Interviewer: The target is the molybdopterin synthase catalytic subunit from Leptospiraceae: MYLQEEVIDLSYLIAQAHDPSSGAVVLFSGEPRDSGGTEKKKVVHLFYEAYAPMAEPMIAQILNEATEIFHLKKAICVHRTGIVYPEESSVCVITTSSHRKEAYESNRYIIDRVKHEVPIWKKEFFSDGTSEWTLNCAGCAAGATGHERYTPLKARR

The starting minibinder is: SKEKLEALTDLAKTLYRVLEPIAESRGDIKSPSYKELKDFVQFLIDTGEYTEDNLDKLYDLIEKFIEKDGLSPSESKRILQIYDYMLLVYYN

Folding the sequences together gives this model.
Amino acid sequence: MYLQEEVIDLSYLIAQAHDPSSGAVVLFSGEPRDSGGTEKKKVVHLFYEAYAPMAEPMIAQILNEATEIFHLKKAICVHRTGIVYPEESSVCVITTSSHRKEAYESNRYIIDRVKHEVPIWKKEFFSDGTSEWTLNCAGCAAGATGHERYTPLKARR
Amino acid sequence: SKEKLEALTDLAKTLYRVLEPIAESRGDIKSPSYKELKDFVQFLIDTGEYTEDNLDKLYDLIEKFIEKDGLSPSESKRILQIYDYMLLVYYN
């Protein structure tokens, strides 16, 4: 299970990531910022929705691919669903490898793919009582879901 | 197969569930493009007729809704991701 409603216990997760043959562990925690949305309003909390039947196997595959590419000893990814408050982790990625280069690079590789590809959607709630569905990353606009994703249908017509 | 039909229906229901809050937040609940899209998704759920022609029509109605009602990039990605997963299930 890579999705959970419960608060992520970062200390518990890092405790699972040690490996005697590894000299590096890298932890990334993505957390609510205090401003967001189109107009840079004050954020009071986030809400995450996911399509779990696709999100779970996609995260598993991303972790497996990263492990093969970067020769990881451990790879952990946990993403919140539901309401996420300031100073809570929305997503935690931990990578463990023999040396630090692979741990850093794989950690970035995993989080970038999760934010870009996985069907996890973020709604930002503002102090003025308004809310907005916002992108998880700047590069996630229509191009990420645009013509490349429709090419198989067009090729079959 | 029964598994494929169930998965496609679950995705169609997911699409149905996400459309109304988007239309409401934008004041588009009475929009002709929203109503046409919503009604066609309900037709797919009711009939289970996930054919290539019907999936093509669904795409056209989604793009019409996005264009006519000026959906944001994040709203558009949500809807189009669900559609992309329907295609993944249909062709696998």

Every structure and outcome here is a computed prediction, and none is an experimental measurement.

If Y59E+D84E were the only change to the starting binder, would binding remain the same?

Designer: Yes, predicted binding stays about level. In helix 3, Y59 only grazes target Y150, while E59 lies against Y150 and P152 and hydrogen bonds to the target's L153 backbone. In helix 4, D84 rests on target Y150, but the longer E84 merely brushes target R149 and R156. A gain may offset a loss. The start remains the working design.

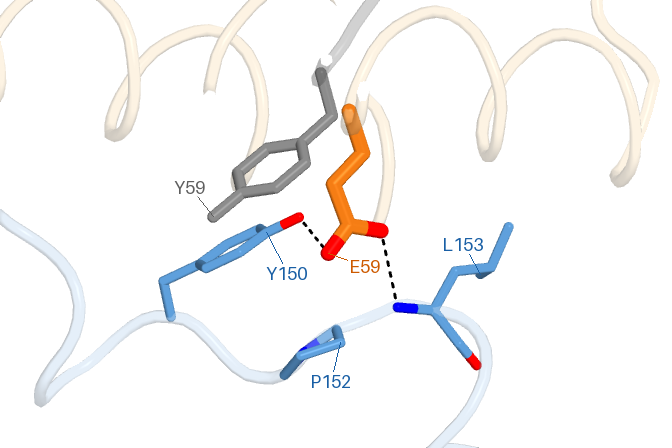
Binder mutation Y59E beside target Y150, P152 and L153, with the old side chain gray, the new one orange and target residues blue. Dashes in these pictures mark polar contacts in a single prediction; the discussion ignores those that don't recur across predictions.

Interviewer: Up, down or flat: how does L11F+L88E affect binding?

Designer: Down, in the prediction. L11, in helix 1, sits against target Y51, while L88, in helix 4, has no steady partner. The variant has no reliable modelled placement, so I can't tell whether the larger ring or the new charge is responsible.

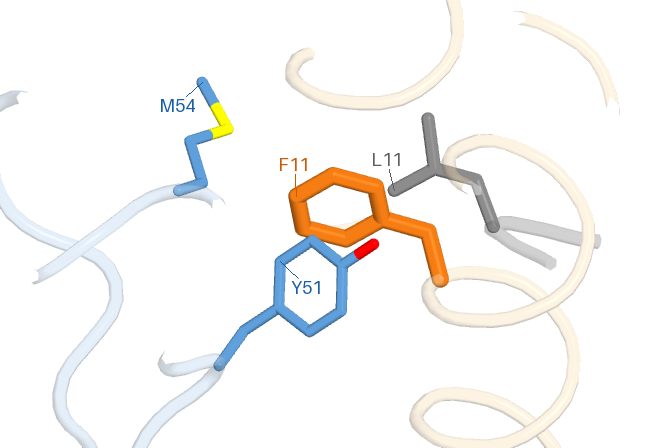
Binder mutation L11F with target Y51 and M54.

Interviewer: I'm considering ordering L11M+Y91D. Does it bind better or worse than the working design?

Designer: Neither, it's predicted to be about the same, so it isn't kept. The flexible M11 retains target Y51 and reaches target M54, and binder Q81 gains a hydrogen bond to the target's V118 backbone. In helix 4, however, D91 gives up the tyrosine's contact with target L153. These changes may cancel.

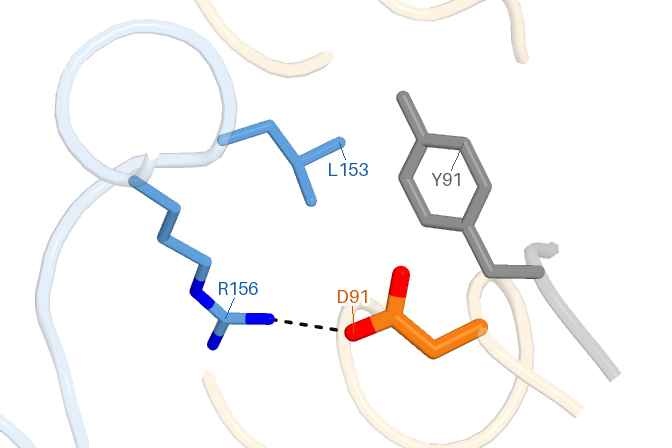
Binder mutation Y91D with target L153 and R156.

Interviewer: Would binding stay the same with Y59M+Y85V?

Designer: No, it's expected to decrease, and the new contacts are uncertain. Y59 hardly reaches target Y150, but Y85, in helix 4, presses against target M54, M58 and P119 and hydrogen bonds to the E117 backbone. Valine has neither that reach nor a hydroxyl, making it the likelier culprit, though this round doesn't isolate it.

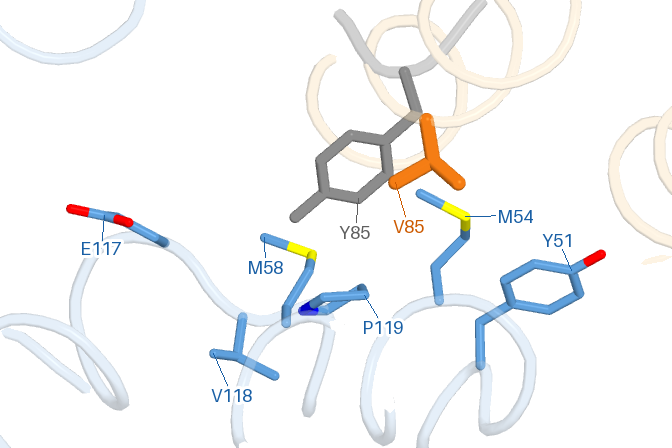
Binder mutation Y85V with target Y51, M54, M58, E117, V118 and P119.

Interviewer: Up, down or flat for L11W+Y85V?

Designer: Down, as computed, with no dependable bound structure. Tryptophan adds bulk where L11 meets target Y51, and valine again removes the ring lying against the target's methionines. Both variants containing Y85V fall behind, which suggests the tyrosine matters, but each carries a second mutation.

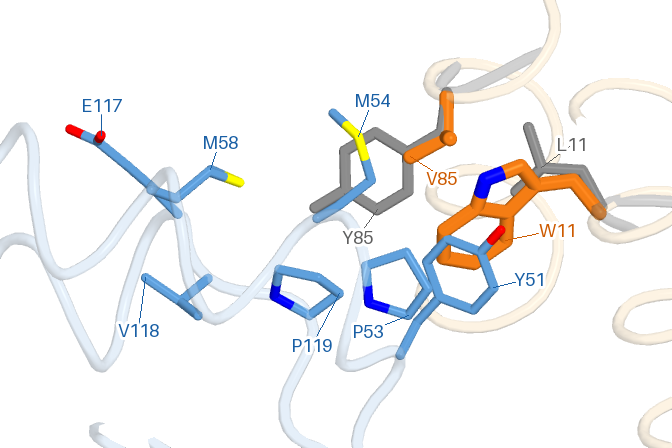
Binder mutations L11W+Y85V, laid onto the earlier design's pose, with target residues including Y51, M54, M58 and P119.

Interviewer: Would S74A bind better or worse than the working design?

Designer: Better; predicted binding improves. S74, in helix 4, hydrogen bonds to the target's W133 backbone and touches T134 and L135. Alanine loses that bond but nestles against all three residues. I infer that a small nonpolar group suits this spot, perhaps because a hydroxyl must shed water to fit there. S74A joins the working design.

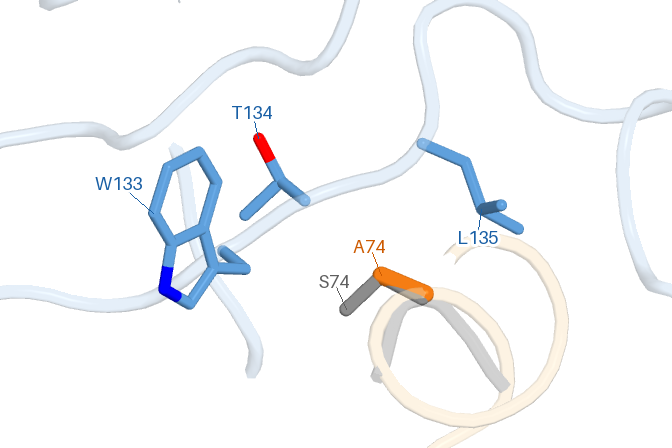
Binder mutation S74A with target W133, T134 and L135.

Interviewer: If R78P were the only difference from that design, would binding remain the same?

Designer: No, it's predicted to fall sharply. R78, in helix 4, forms a salt bridge with target E49 and lies against target W121 and W133. Arginine suits an acid flanked by aromatic rings because its tip is both positive and flat. Proline offers neither feature and probably distorts the helix too, though the variant yields no trustworthy complex.

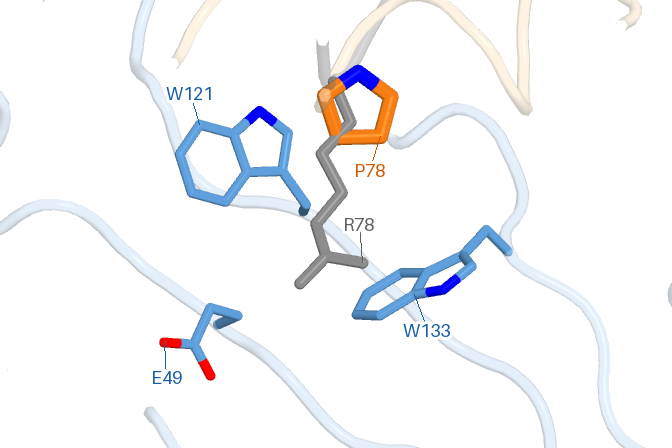
Binder mutation R78P with target E49, W121 and W133.

Interviewer: Does D10I+L87Y send binding up or down, or leave it flat?

Designer: Far down, in the prediction. D10, in helix 1, touches and hydrogen bonds to target Y51, and an isoleucine side chain cannot make that bond. L87, in helix 4, only skims target L153, and tyrosine might crowd that spot. Without a reliable placement, either explanation remains open.

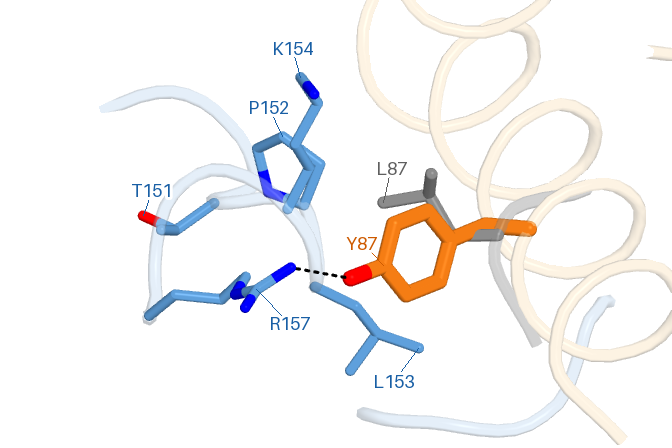
Binder mutation L87Y with target T151, P152, L153, K154 and R157.

Interviewer: Suppose I order D10Y+Q81W. Should I expect better or worse binding?

Designer: Much worse; modelled binding drops, and no convincing arrangement emerges. Besides replacing the aspartate that bonds to target Y51, this removes Q81 from helix 4. That glutamine hydrogen bonds to target W121 and the E117 backbone while touching Y150. Its amide can both donate and accept hydrogen bonds, a role that bulky tryptophan is unlikely to fill.

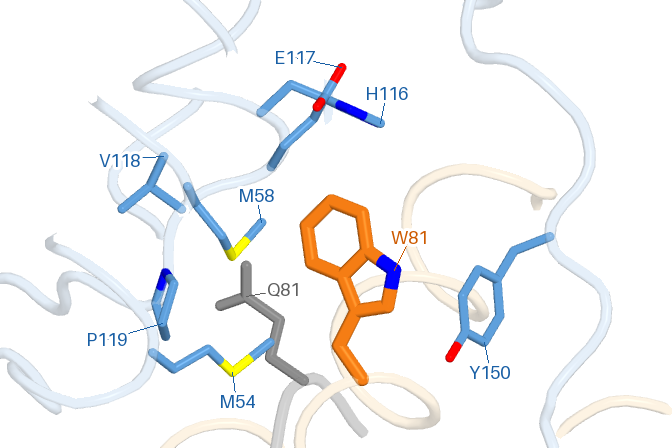
Binder mutation Q81W with target residues including E117, V118, P119 and Y150.

Interviewer: Would S25I+K68E leave binding unchanged?

Designer: Yes, it's predicted to be about the same. Binder positions 25, in helix 1, and 68, in helix 3, make no lasting target contact before or after. That probably explains why a more hydrophobic side chain and a reversed charge matter so little. Neither is carried forward.

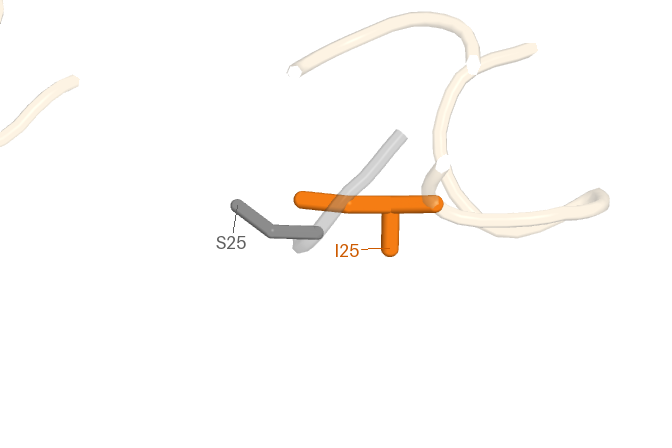
Binder mutation S25I, with no target residue close enough to be drawn.

Interviewer: Up, down or flat for R78W?

Designer: Steeply down, by prediction. Tryptophan might seem a good neighbor for target W121 and W133, but it cannot replace the arginine's salt bridge with target E49. Its own contacts are unresolved, so I can only infer that this site needs the charge, the slender shape or both.

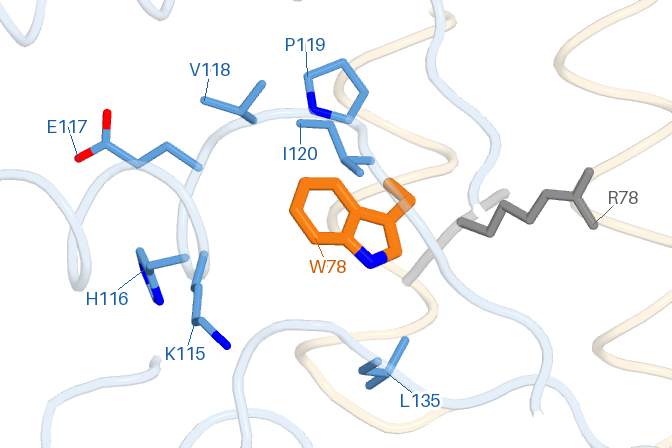
Binder mutation R78W with target residues including K115, H116, E117, P119 and L135.

Interviewer: Is D84V a better or worse binder than the working design?

Designer: Far worse, as computed. D84 lies against target Y150, and with valine the binder finds no dependable position. Glutamate was tolerated here alongside Y59E, so an acidic or at least polar group may be important. Valine's branching close to the backbone also tends to suit helices poorly.

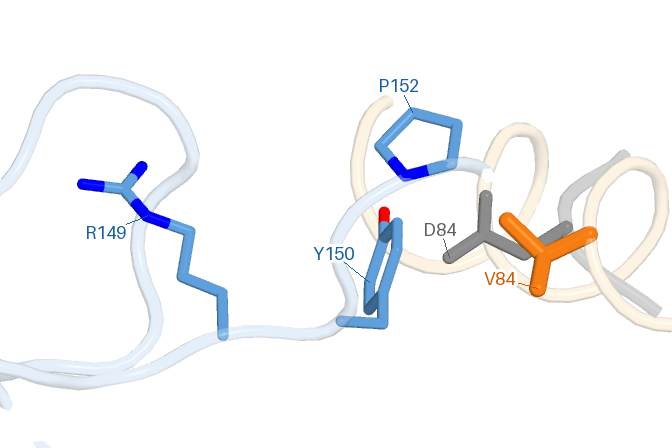
Binder mutation D84V with target R149, Y150 and P152.

Interviewer: With R78W+D84F as the only difference, would binding hold steady?

Designer: No, it's expected to decrease greatly. The salt bridge to target E49 is no longer possible, and a nonpolar ring replaces the acid beside target Y150. The bound structure is uncertain, and since R78W alone is so damaging, this says little about F84.

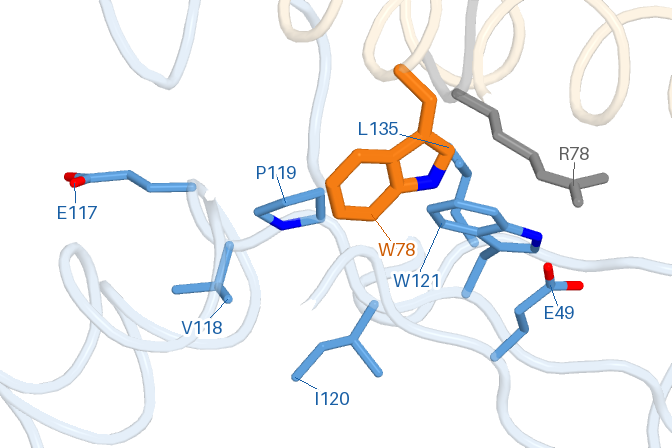
Binder mutation R78W with target residues including E49, P119, W121 and L135.

Interviewer: And R78A+Y91E: up, down or flat?

Designer: A long way down in predicted binding, with no credible placement. Alanine cannot bridge to target E49 or cover its neighboring tryptophans, and glutamate replaces the ring touching target L153. An acid at binder position 91 was tolerated alongside L11M, so I mainly suspect the missing arginine.

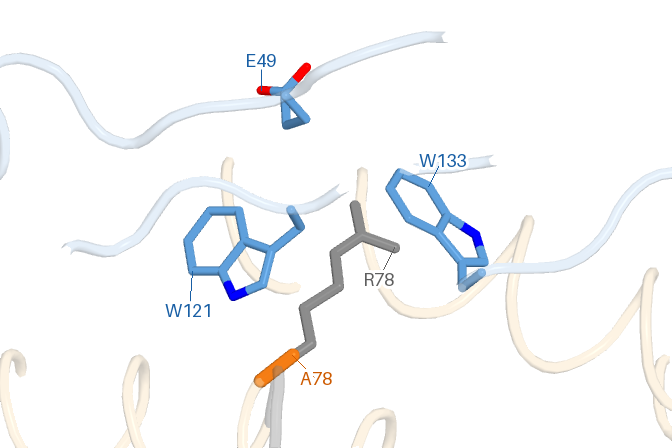
Binder mutation R78A with target E49, W121 and W133.

Interviewer: I'm weighing an order for L11A+P21E. Better or worse?

Designer: Better; computed binding improves, and both mutations enter the working design. The contacts don't readily explain it. A11 keeps only a light touch on target Y51, and E21, unlike the uninvolved proline, puts a negative charge near target E49. Binder P73 gains target L135, and binder Q81 gains target P119. Binder Y85 picks up target Y51 but loses M58, P119 and its bond to the E117 backbone. Removing a proline may steady helix 1, but neither mutation is tested alone.

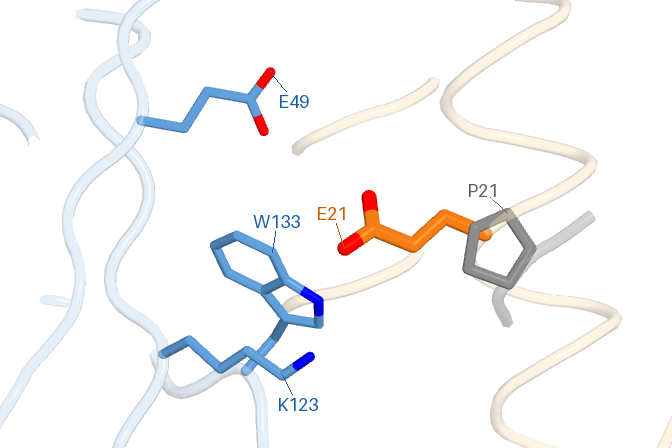
Binder mutation P21E with target E49, K123 and W133.

Interviewer: Would binding remain the same after adding A11G+Q81F?

Designer: No, it's predicted to drop heavily, leaving the complex poorly defined. Phenylalanine cannot make Q81's hydrogen bonds to target W121 and the E117 backbone. Glycine removes a slight contact with target Y51 and may loosen helix 1. Both aromatic replacements for Q81 fare badly, although each comes with another mutation.

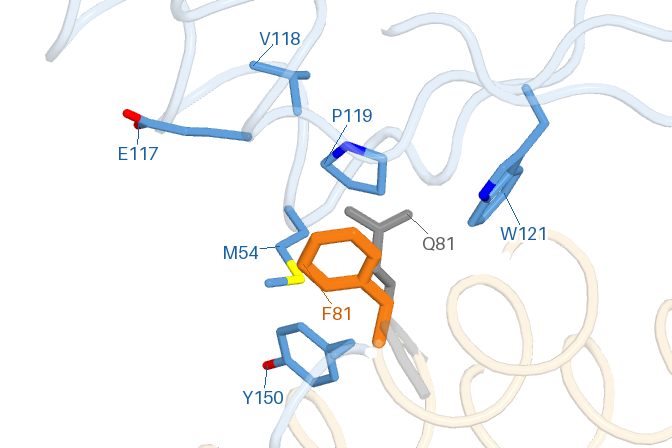
Binder mutation Q81F with target M54, E117, V118, P119, W121 and Y150.

Interviewer: Up, down or flat with A7V+A74L?

Designer: Down by a wide margin, as modelled. In helix 1, V7 loses alanine's faint contact with target Y51. L74 still meets target W133, T134 and L135, but binder P73, R78 and D84 lose their contacts with target L135, W133 and Y150, respectively. The larger leucine may prop helix 4 away from the surface, though A7V could contribute.

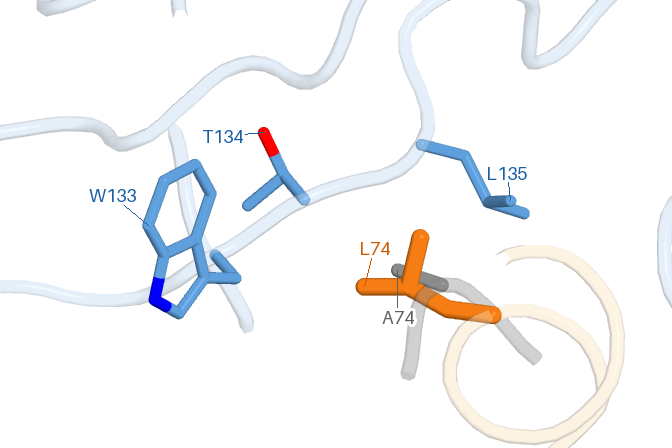
Binder mutation A74L with target W133, T134 and L135.

Interviewer: If I order V18I+I66E, will it bind better or worse than the working design?

Designer: Better, according to the prediction, and both are kept. In helix 1, V18 has no steady partner, whereas the slightly longer isoleucine reaches target W121. In helix 3, I66 scarcely meets target R149, while glutamate forms a salt bridge with it. Binder I82 also gains contact with target Y51. Both substitutions look chemically well matched, and I can't divide the credit.

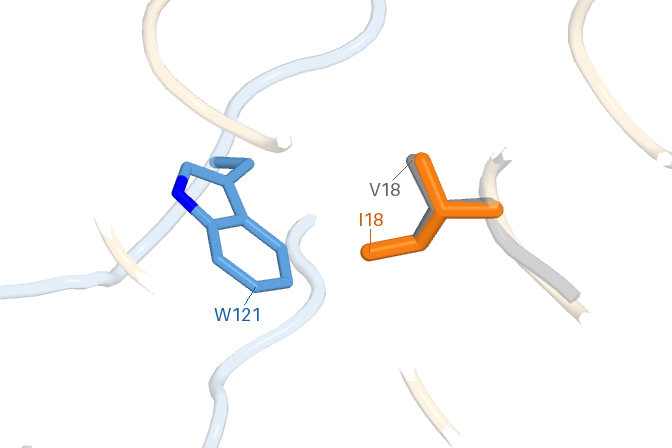
Binder mutation V18I with target W121.

Interviewer: Which design ranks best overall?

Designer: The one carrying L11A+V18I+P21E+I66E+S74A. It is predicted to bind far better than the start, and its interface is modelled with confidence: SKEKLEALTDAAKTLYRILEEIAESRGDIKSPSYKELKDFVQFLIDTGEYTEDNLDKLYDLIEKFEEKDGLSPAESKRILQIYDYMLLVYYN

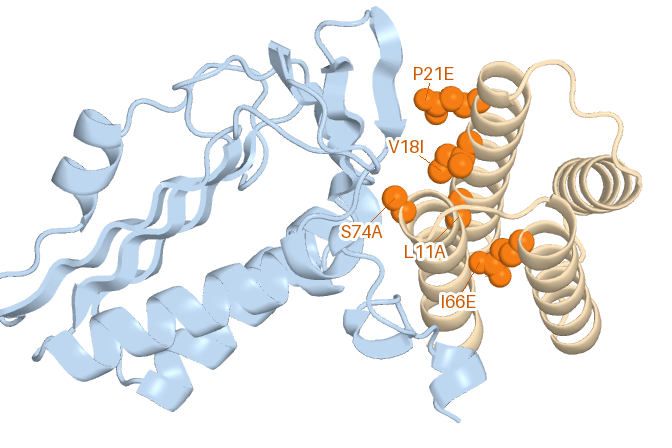
The whole final complex, with the target pale blue, the binder pale orange and side chains that differ from the start as orange spheres.

Interviewer: What does this target want from a binder?

Designer: The predictions favor an interface built around helix 4. Single mutations give the clearest evidence: arginine at binder position 78 for target E49, W121 and W133, a small alanine at 74 against target W133 through L135, and aspartate over valine at 84. In the best design, that aspartate hydrogen bonds to target Y150 and the L153 backbone.

Paired mutations give more tentative support to glutamine at binder position 81, bonding to target W121 and the E117 backbone, and tyrosine at 85, against target Y51, P53 and M54. From the other helices, the favored design offers D10 as a hydrogen bond partner for target Y51, nonpolar I18 for target W121 and acidic E66 for target R149. Binder R17 and D56 add salt bridges to target E49 and K154, though neither is varied here.

The predictions argue against replacing binder R78 or making position 84 nonpolar and, less firmly, against bulk at 74, aromatic rings at 81 or a short side chain at 85. They favor added hydrophobic contact where it fits and leaves the central polar interactions intact.